Engineer: The target is the thiamine biosynthesis protein ThiS from Moraxellaceae.

Target sequence: MKQVTLNGQPTQSDHSTVFELLNAHGLTQGRFAVEIDEMLVPKSRLTLTELKDGMSIEVVQAVGGG

Starting minibinder: QRREIRERAQRHARAAVRLVRKNARLMTDDEQDAILEMVDELLDLVPNPPSPPLPPLEPALYYYQRRINRIMRAVRRRARALQ

Here is the predicted structure of the unmutated complex.
Amino acid sequence: MKQVTLNGQPTQSDHSTVFELLNAHGLTQGRFAVEIDEMLVPKSRLTLTELKDGMSIEVVQAVGGG
Amino acid sequence: QRREIRERAQRHARAAVRLVRKNARLMTDDEQDAILEMVDELLDLVPNPPSPPLPPLEPALYYYQRRINRIMRAVRRRARALQ
Repeated sequence: MKQVTLNGQPTQSDHSTVFELLNAHGLTQGRFAVEIDEMLVPKSRLTLTELKDGMSIEVVQAVGGG
Repeated sequence: QRREIRERAQRHARAAVRLVRKNARLMTDDEQDAILEMVDELLDLVPNPPSPPLPPLEPALYYYQRRINRIMRAVRRRARALQ
């Protein structure tokens, strides 16, 4: 089980990729951007990006009211 | 150099995302979406894999910066209107 930070919240996960983690948290809808350890990762690479212990993941979504 | 181009794209894209994060409450949904769409386009200019040659980075950066500046002028006007 990996321990990461998602949008500033300590989060534990067994997901294999960053995309799976974000999708499980409802963060993959619409237009969004993802920073992993202060580096932006293109959406096309998220399914190829291994989730690793200690990652800091920040998601910015274009949502006006949810 | 591809490495140098990638680093410049990262810096510009991160700056744009920071503007959205810091000013989201003063942006419309369309403005936020437009900036994040431009971020995606910019990050994809250095593809994996590369093929065919992408447009030069400089014209893209100029285009995106003009559009972002227009949005940020509107944001600043809205911020002043709240005072």

Analyst: Nothing here has been made or tested; all structures and binding effects are predictions.

Engineer: True or false: changing the binder's Ala13 to Val, Arg21 to Trp and Glu37 to Asp weakens predicted binding.

Analyst: True, greatly. Arg21 in helix 1 loses its salt bridge to target Glu35, which Trp cannot supply. No reliable bound arrangement emerges, so blame is hard to assign.

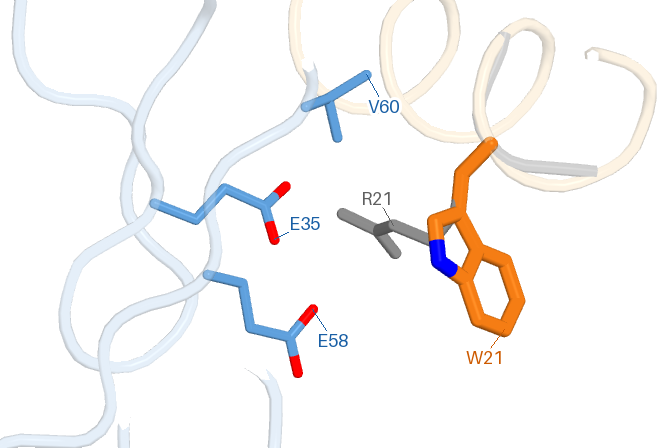
Arg21 to Trp, overlaid on the earlier pose near target Glu35 and Val60, with the old side chain gray, the new orange and target residues blue. Throughout, dashed lines are the polar contacts of just the one model drawn; some don't hold up in repeat predictions, and the text doesn't count them.

Engineer: Are Ala13 to Met, Leu36 to Ala and Asp44 to Glu bad news?

Analyst: Yes, predicted binding suffers badly, again without a trustworthy pose. In the parent, helix 2's Leu36 nestles against target Arg31, Phe32 and Val60 through Ala62. Ala may leave that patch unfilled, though the other substitutions could contribute.

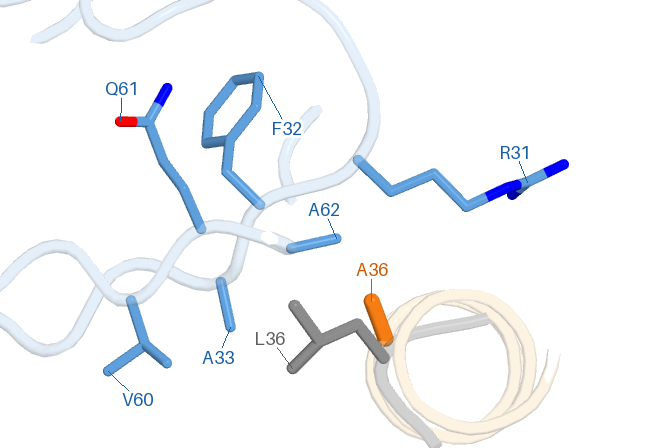
Leu36 to Ala, with target Phe32, Val60 and Ala62.

Engineer: Would Arg21 to Gln, Asp29 to Asn and Glu37 to Asp strengthen the grip?

Analyst: No, predicted binding stays roughly level, so the parent stands. Gln21 trades the salt bridge for contact with target Val60. In helix 2, Asn29 shifts from target Gly64 to Arg31, which Asp37 lets go. Gains and losses may cancel.

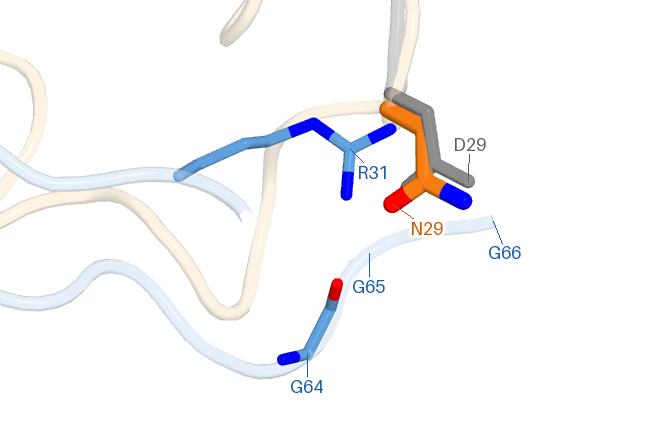
Asp29 to Asn, with the old binder overlaid on the new pose, near target Arg31 and Gly64.

Engineer: Tell me if Leu45 to Val compromises binding.

Analyst: It doesn't; predicted binding strengthens, making this the parent. Neither side chain at this helix 2 position holds the target, and binder Asp29 loses its hydrogen bond to target Gly64, so the contacts don't explain the gain.

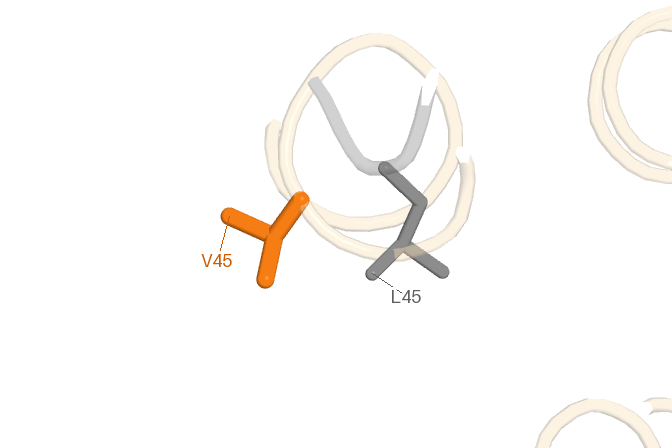
Leu45 to Val, with no target residue close enough to draw.

Engineer: Are Asp29 to Gly and Tyr62 to Asp likely to strengthen binding?

Analyst: Yes, the prediction improves, and both carry forward. Position 29 only grazes target Val63 either way, and position 62 in helix 3 has no lasting contact. The cause is unclear.

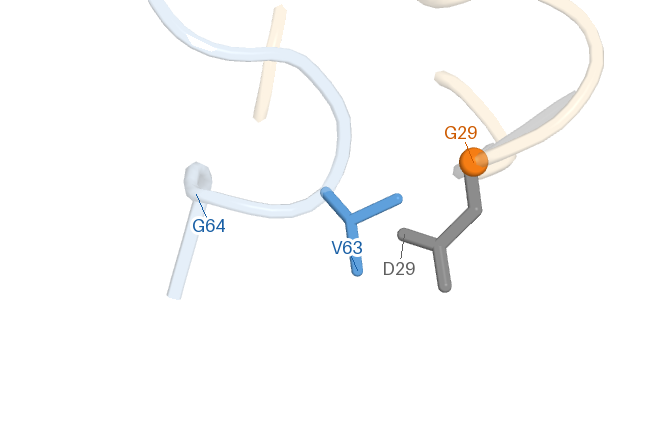
Asp29 to Gly, near target Val63 and Gly64.

Engineer: True or false: the Asp40 to Asn variant binds less tightly than the parent.

Analyst: True, as modelled. Asp40 in helix 2 forms salt bridges with target Arg31 and Lys43. Asn hydrogen-bonds to the backbones of target Phe32 and Lys43 instead, apparently a poor exchange for negative charge between basic residues.

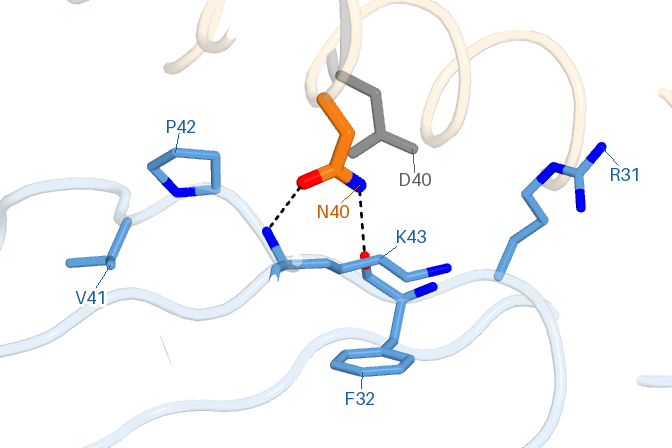
Asp40 to Asn, with target Arg31, Phe32 and Lys43.

Engineer: Is it bad news to change Arg25 to Tyr, Asp33 to Asn and Val39 to Ala?

Analyst: Yes, expected binding falls sharply. Asn33 in helix 2 still touches target Arg31, but both it and binder Asp40 lose their salt bridges there. Leaving that arginine unpaired may hurt, although the other substitutions, which have little or no target contact, can't be excluded.

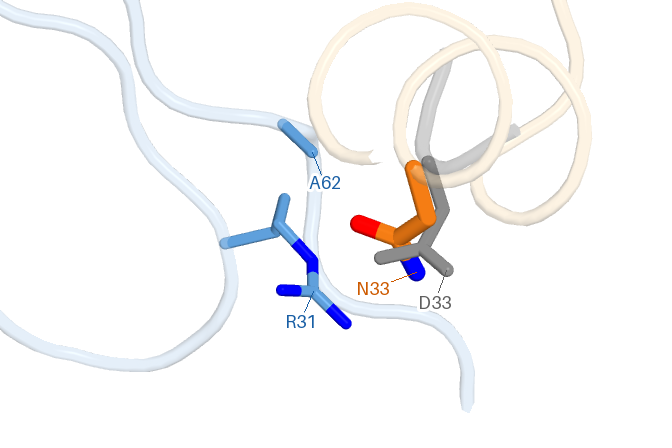
Asp33 to Asn, near target Arg31 and Ala62.

Engineer: Would Asp33 to Ala, Glu37 to Asp and Pro47 to Val tighten the grip?

Analyst: Yes, predicted binding strengthens, and this becomes the parent. Ala33 and Asp40 give up their salt bridges, but Asp37, a helical turn beyond Ala33, now pairs with target Arg31. Late in helix 2, Val47 rests on target Pro42 and Arg45, where proline had no hold, and binder Asn48 gains a hydrogen bond to target Ser44. No substitution earns sole credit.

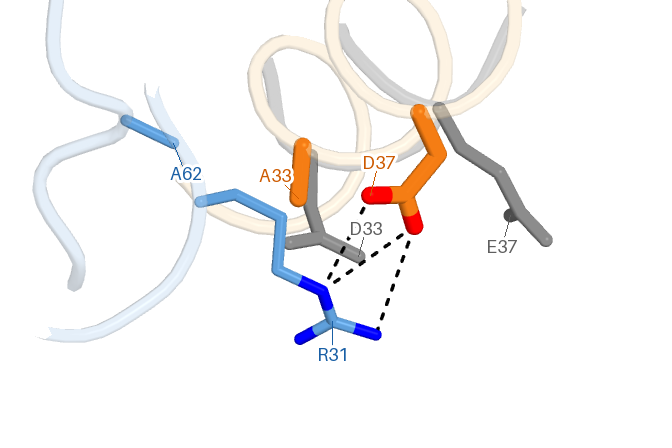
Asp33 to Ala and Glu37 to Asp, near target Arg31 and Ala62.

Engineer: Tell me whether Arg21 to Tyr compromises binding.

Analyst: Yes, in the prediction. Arg21 pairs with target Glu35 and leans on Val60; Tyr keeps neither contact. Since the Gln variant held level and the Trp variant fell, this site may tolerate flexible side chains better than rings.

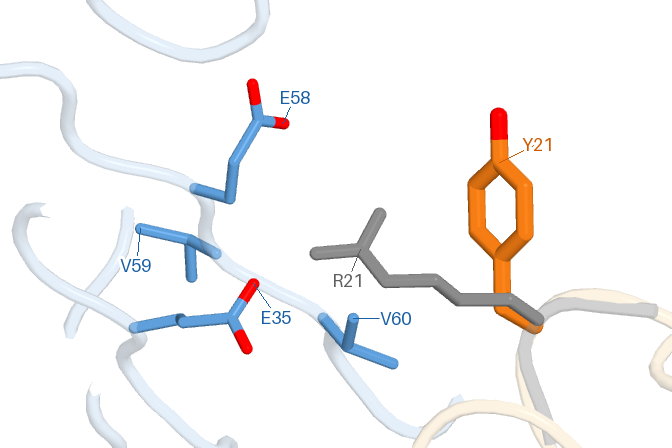
Arg21 to Tyr, near target Glu35 and Val60.

Engineer: Are Arg14 to Gly and Lys22 to Asp likely to help?

Analyst: No, computed binding is much weaker. Arg14 in helix 1 forms a salt bridge with target Glu35, hydrogen-bonds to the Glu38 backbone and lies against Leu40. Gly merely brushes Leu40. Position 22 has no steady contact either way, making Arg14's loss the likelier cause.

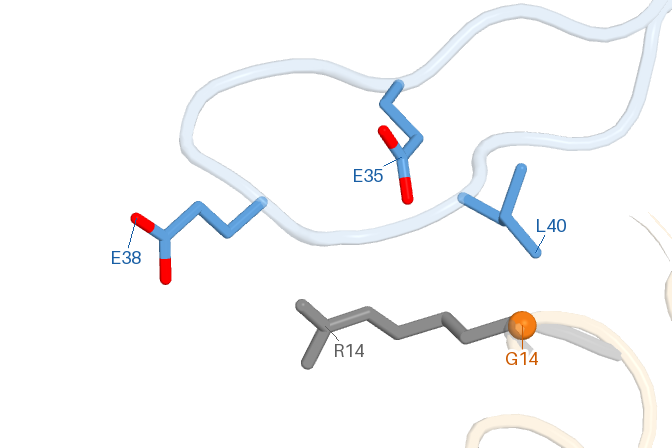
Arg14 to Gly, with target Glu35, Glu38 and Leu40.

Engineer: True or false: Ile35 to Thr loosens binding.

Analyst: True, it is predicted to. Neither residue at this helix 2 position engages the target, yet binder Arg21 loses its salt bridge to target Glu35. Perhaps the smaller, polar Thr disturbs how the helices sit together.

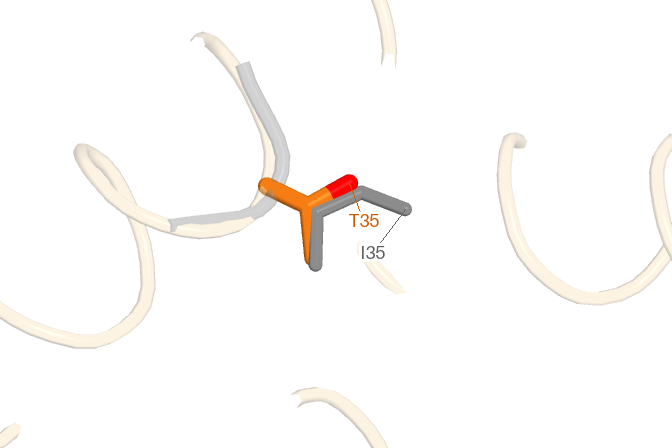
Ile35 to Thr, with no target residue within drawing range.

Engineer: Do Arg14 to Ser and Leu36 to Val spell trouble?

Analyst: Yes, predicted binding drops steeply. Ser14 scarcely reaches the arginine's partners, while Val36 touches target Arg31 and Phe32 but loses Val60 through Ala62. Both look too short, and their effects can't be separated.

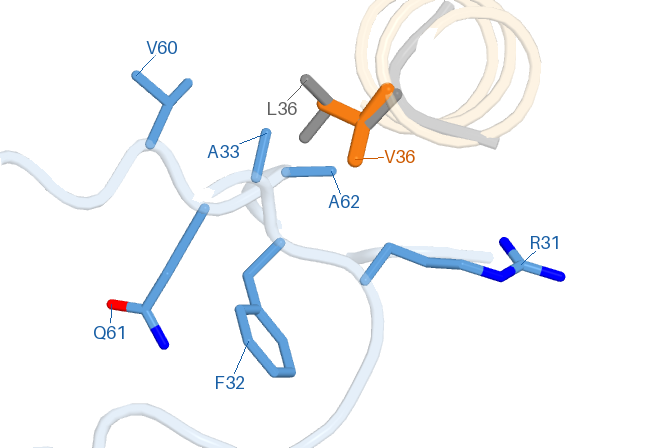
Leu36 to Val, with target Arg31, Phe32 and Val60.

Engineer: Would Arg14 to Gly, Val46 to Pro and Pro59 to Gly strengthen the grip?

Analyst: No, the modelled grip is far weaker. Arg14's network disappears again. Positions 46 and 59 don't engage the target, but proline may distort the end of helix 2: binder Val47 loses target Pro42, and Asn48 loses target Ser44.

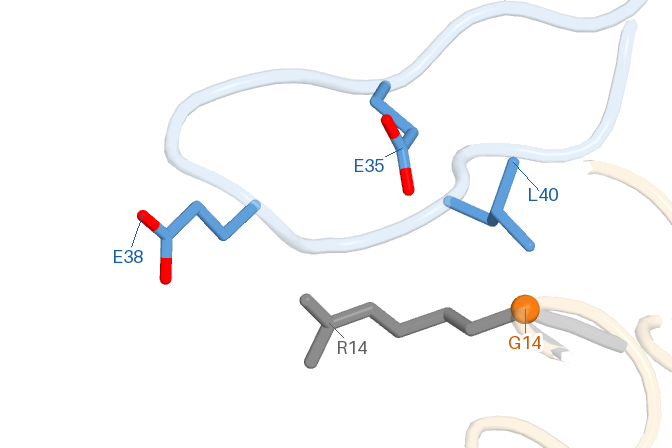
Arg14 to Gly, beside target Glu35, Glu38 and Leu40.

Engineer: Tell me if Arg67 to Glu compromises binding.

Analyst: No, predicted binding is about the same, and the parent stays. This helix 3 position has no lasting target contact, which probably explains why it tolerates charge reversal.

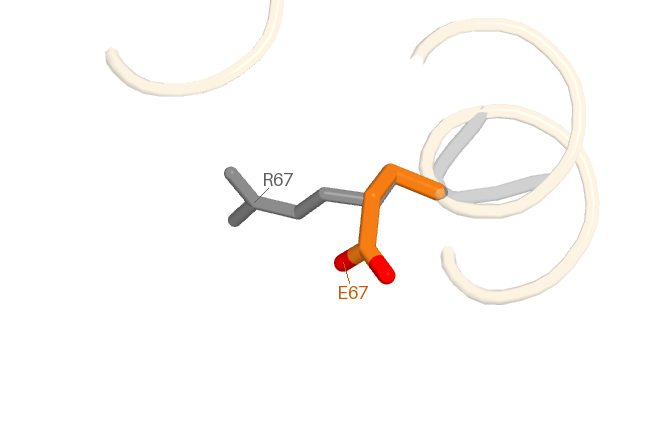
Arg67 to Glu, with no target residue near enough to show.

Engineer: Are Asn48 to Arg and Gln65 to Arg likely to strengthen binding?

Analyst: No, they are predicted to weaken it. Asn48, in the loop after helix 2, hydrogen-bonds to target Ser44. Arg loses that bond and may be repelled by target Arg45. Position 65 in helix 3 stays out of contact, but could contribute.

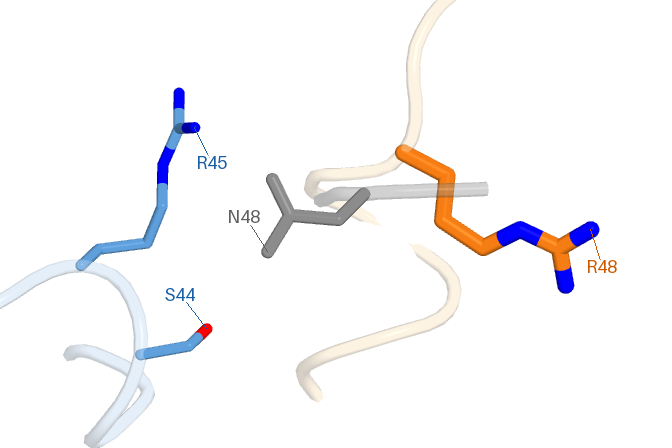
Asn48 to Arg, near target Ser44 and Arg45.

Engineer: True or false: Glu4 to Ala, His12 to Val and Leu42 to Ala reduce affinity.

Analyst: True, computed affinity falls. These positions in helices 1 and 2 don't hold the target before or after, so contacts offer no explanation. The binder's own fold may be affected.

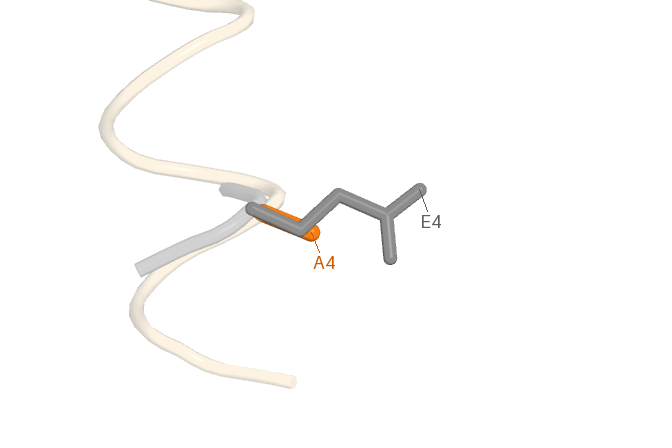
Glu4 to Ala, with no target residue close enough to include.

Engineer: Are Gln10 to Trp, Gly29 to Met and Leu36 to Tyr bad news?

Analyst: Yes, predicted binding suffers heavily. Trp10 in helix 1 keeps the hydrogen bond to target Leu40's backbone but loses Met39. Met29 settles against target Val63 and Gly64, and Tyr36 adds Arg31 to leucine's partners. Yet binder Arg14 loses its salt bridge to target Glu35, suggesting that the combined bulk shifts the fit.

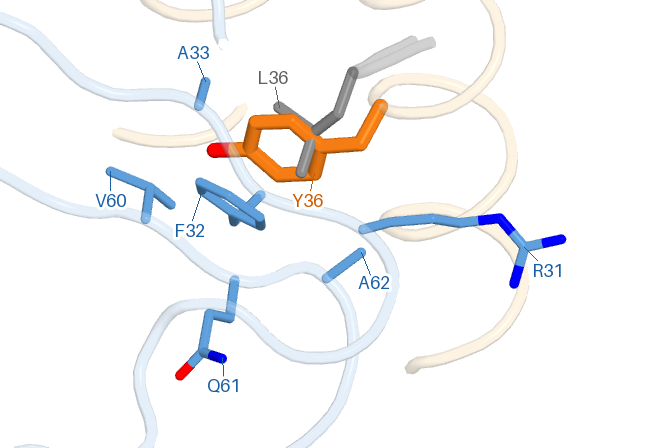
Leu36 to Tyr, with target Arg31, Phe32 and Val60.

Engineer: Which design comes out best overall?

Analyst: The parent carrying Asp29 to Gly, Asp33 to Ala, Glu37 to Asp, Leu45 to Val, Pro47 to Val and Tyr62 to Asp. It is predicted to bind far better than the starting design, with a confidently modelled interface.

Final sequence: QRREIRERAQRHARAAVRLVRKNARLMTGDEQAAILDMVDELLDVVVNPPSPPLPPLEPALDYYQRRINRIMRAVRRRARALQ

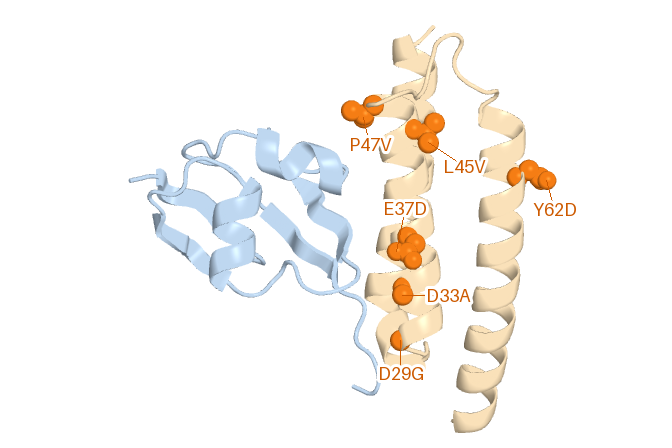
The final complex, with the target pale blue, the binder pale orange and the changed side chains as orange spheres.

Engineer: What does this target want from a binder?

Analyst: On helix 1, the predictions favor long, positive side chains, Arg14 and Arg21, facing target Glu35, with Gln10 bonding to target Leu40's backbone. They favor medium-sized hydrophobic residues across the middle: Val17 against target Leu40 and Val60, Leu36 against Phe32 and Val60 through Ala62, and Leu43 and Val47 around Pro42.

Along helix 2, they favor an acidic partner for target Arg31, here Asp37, with Asp40 beside target Lys43, and short polar Asp44 and Asn48 bonding to target Ser44.

They argue against shortening Arg14, putting rings at 21 or neutralizing Asp40 and, less certainly, against resizing Leu36. Even residues without target contact, such as Ile35, need care.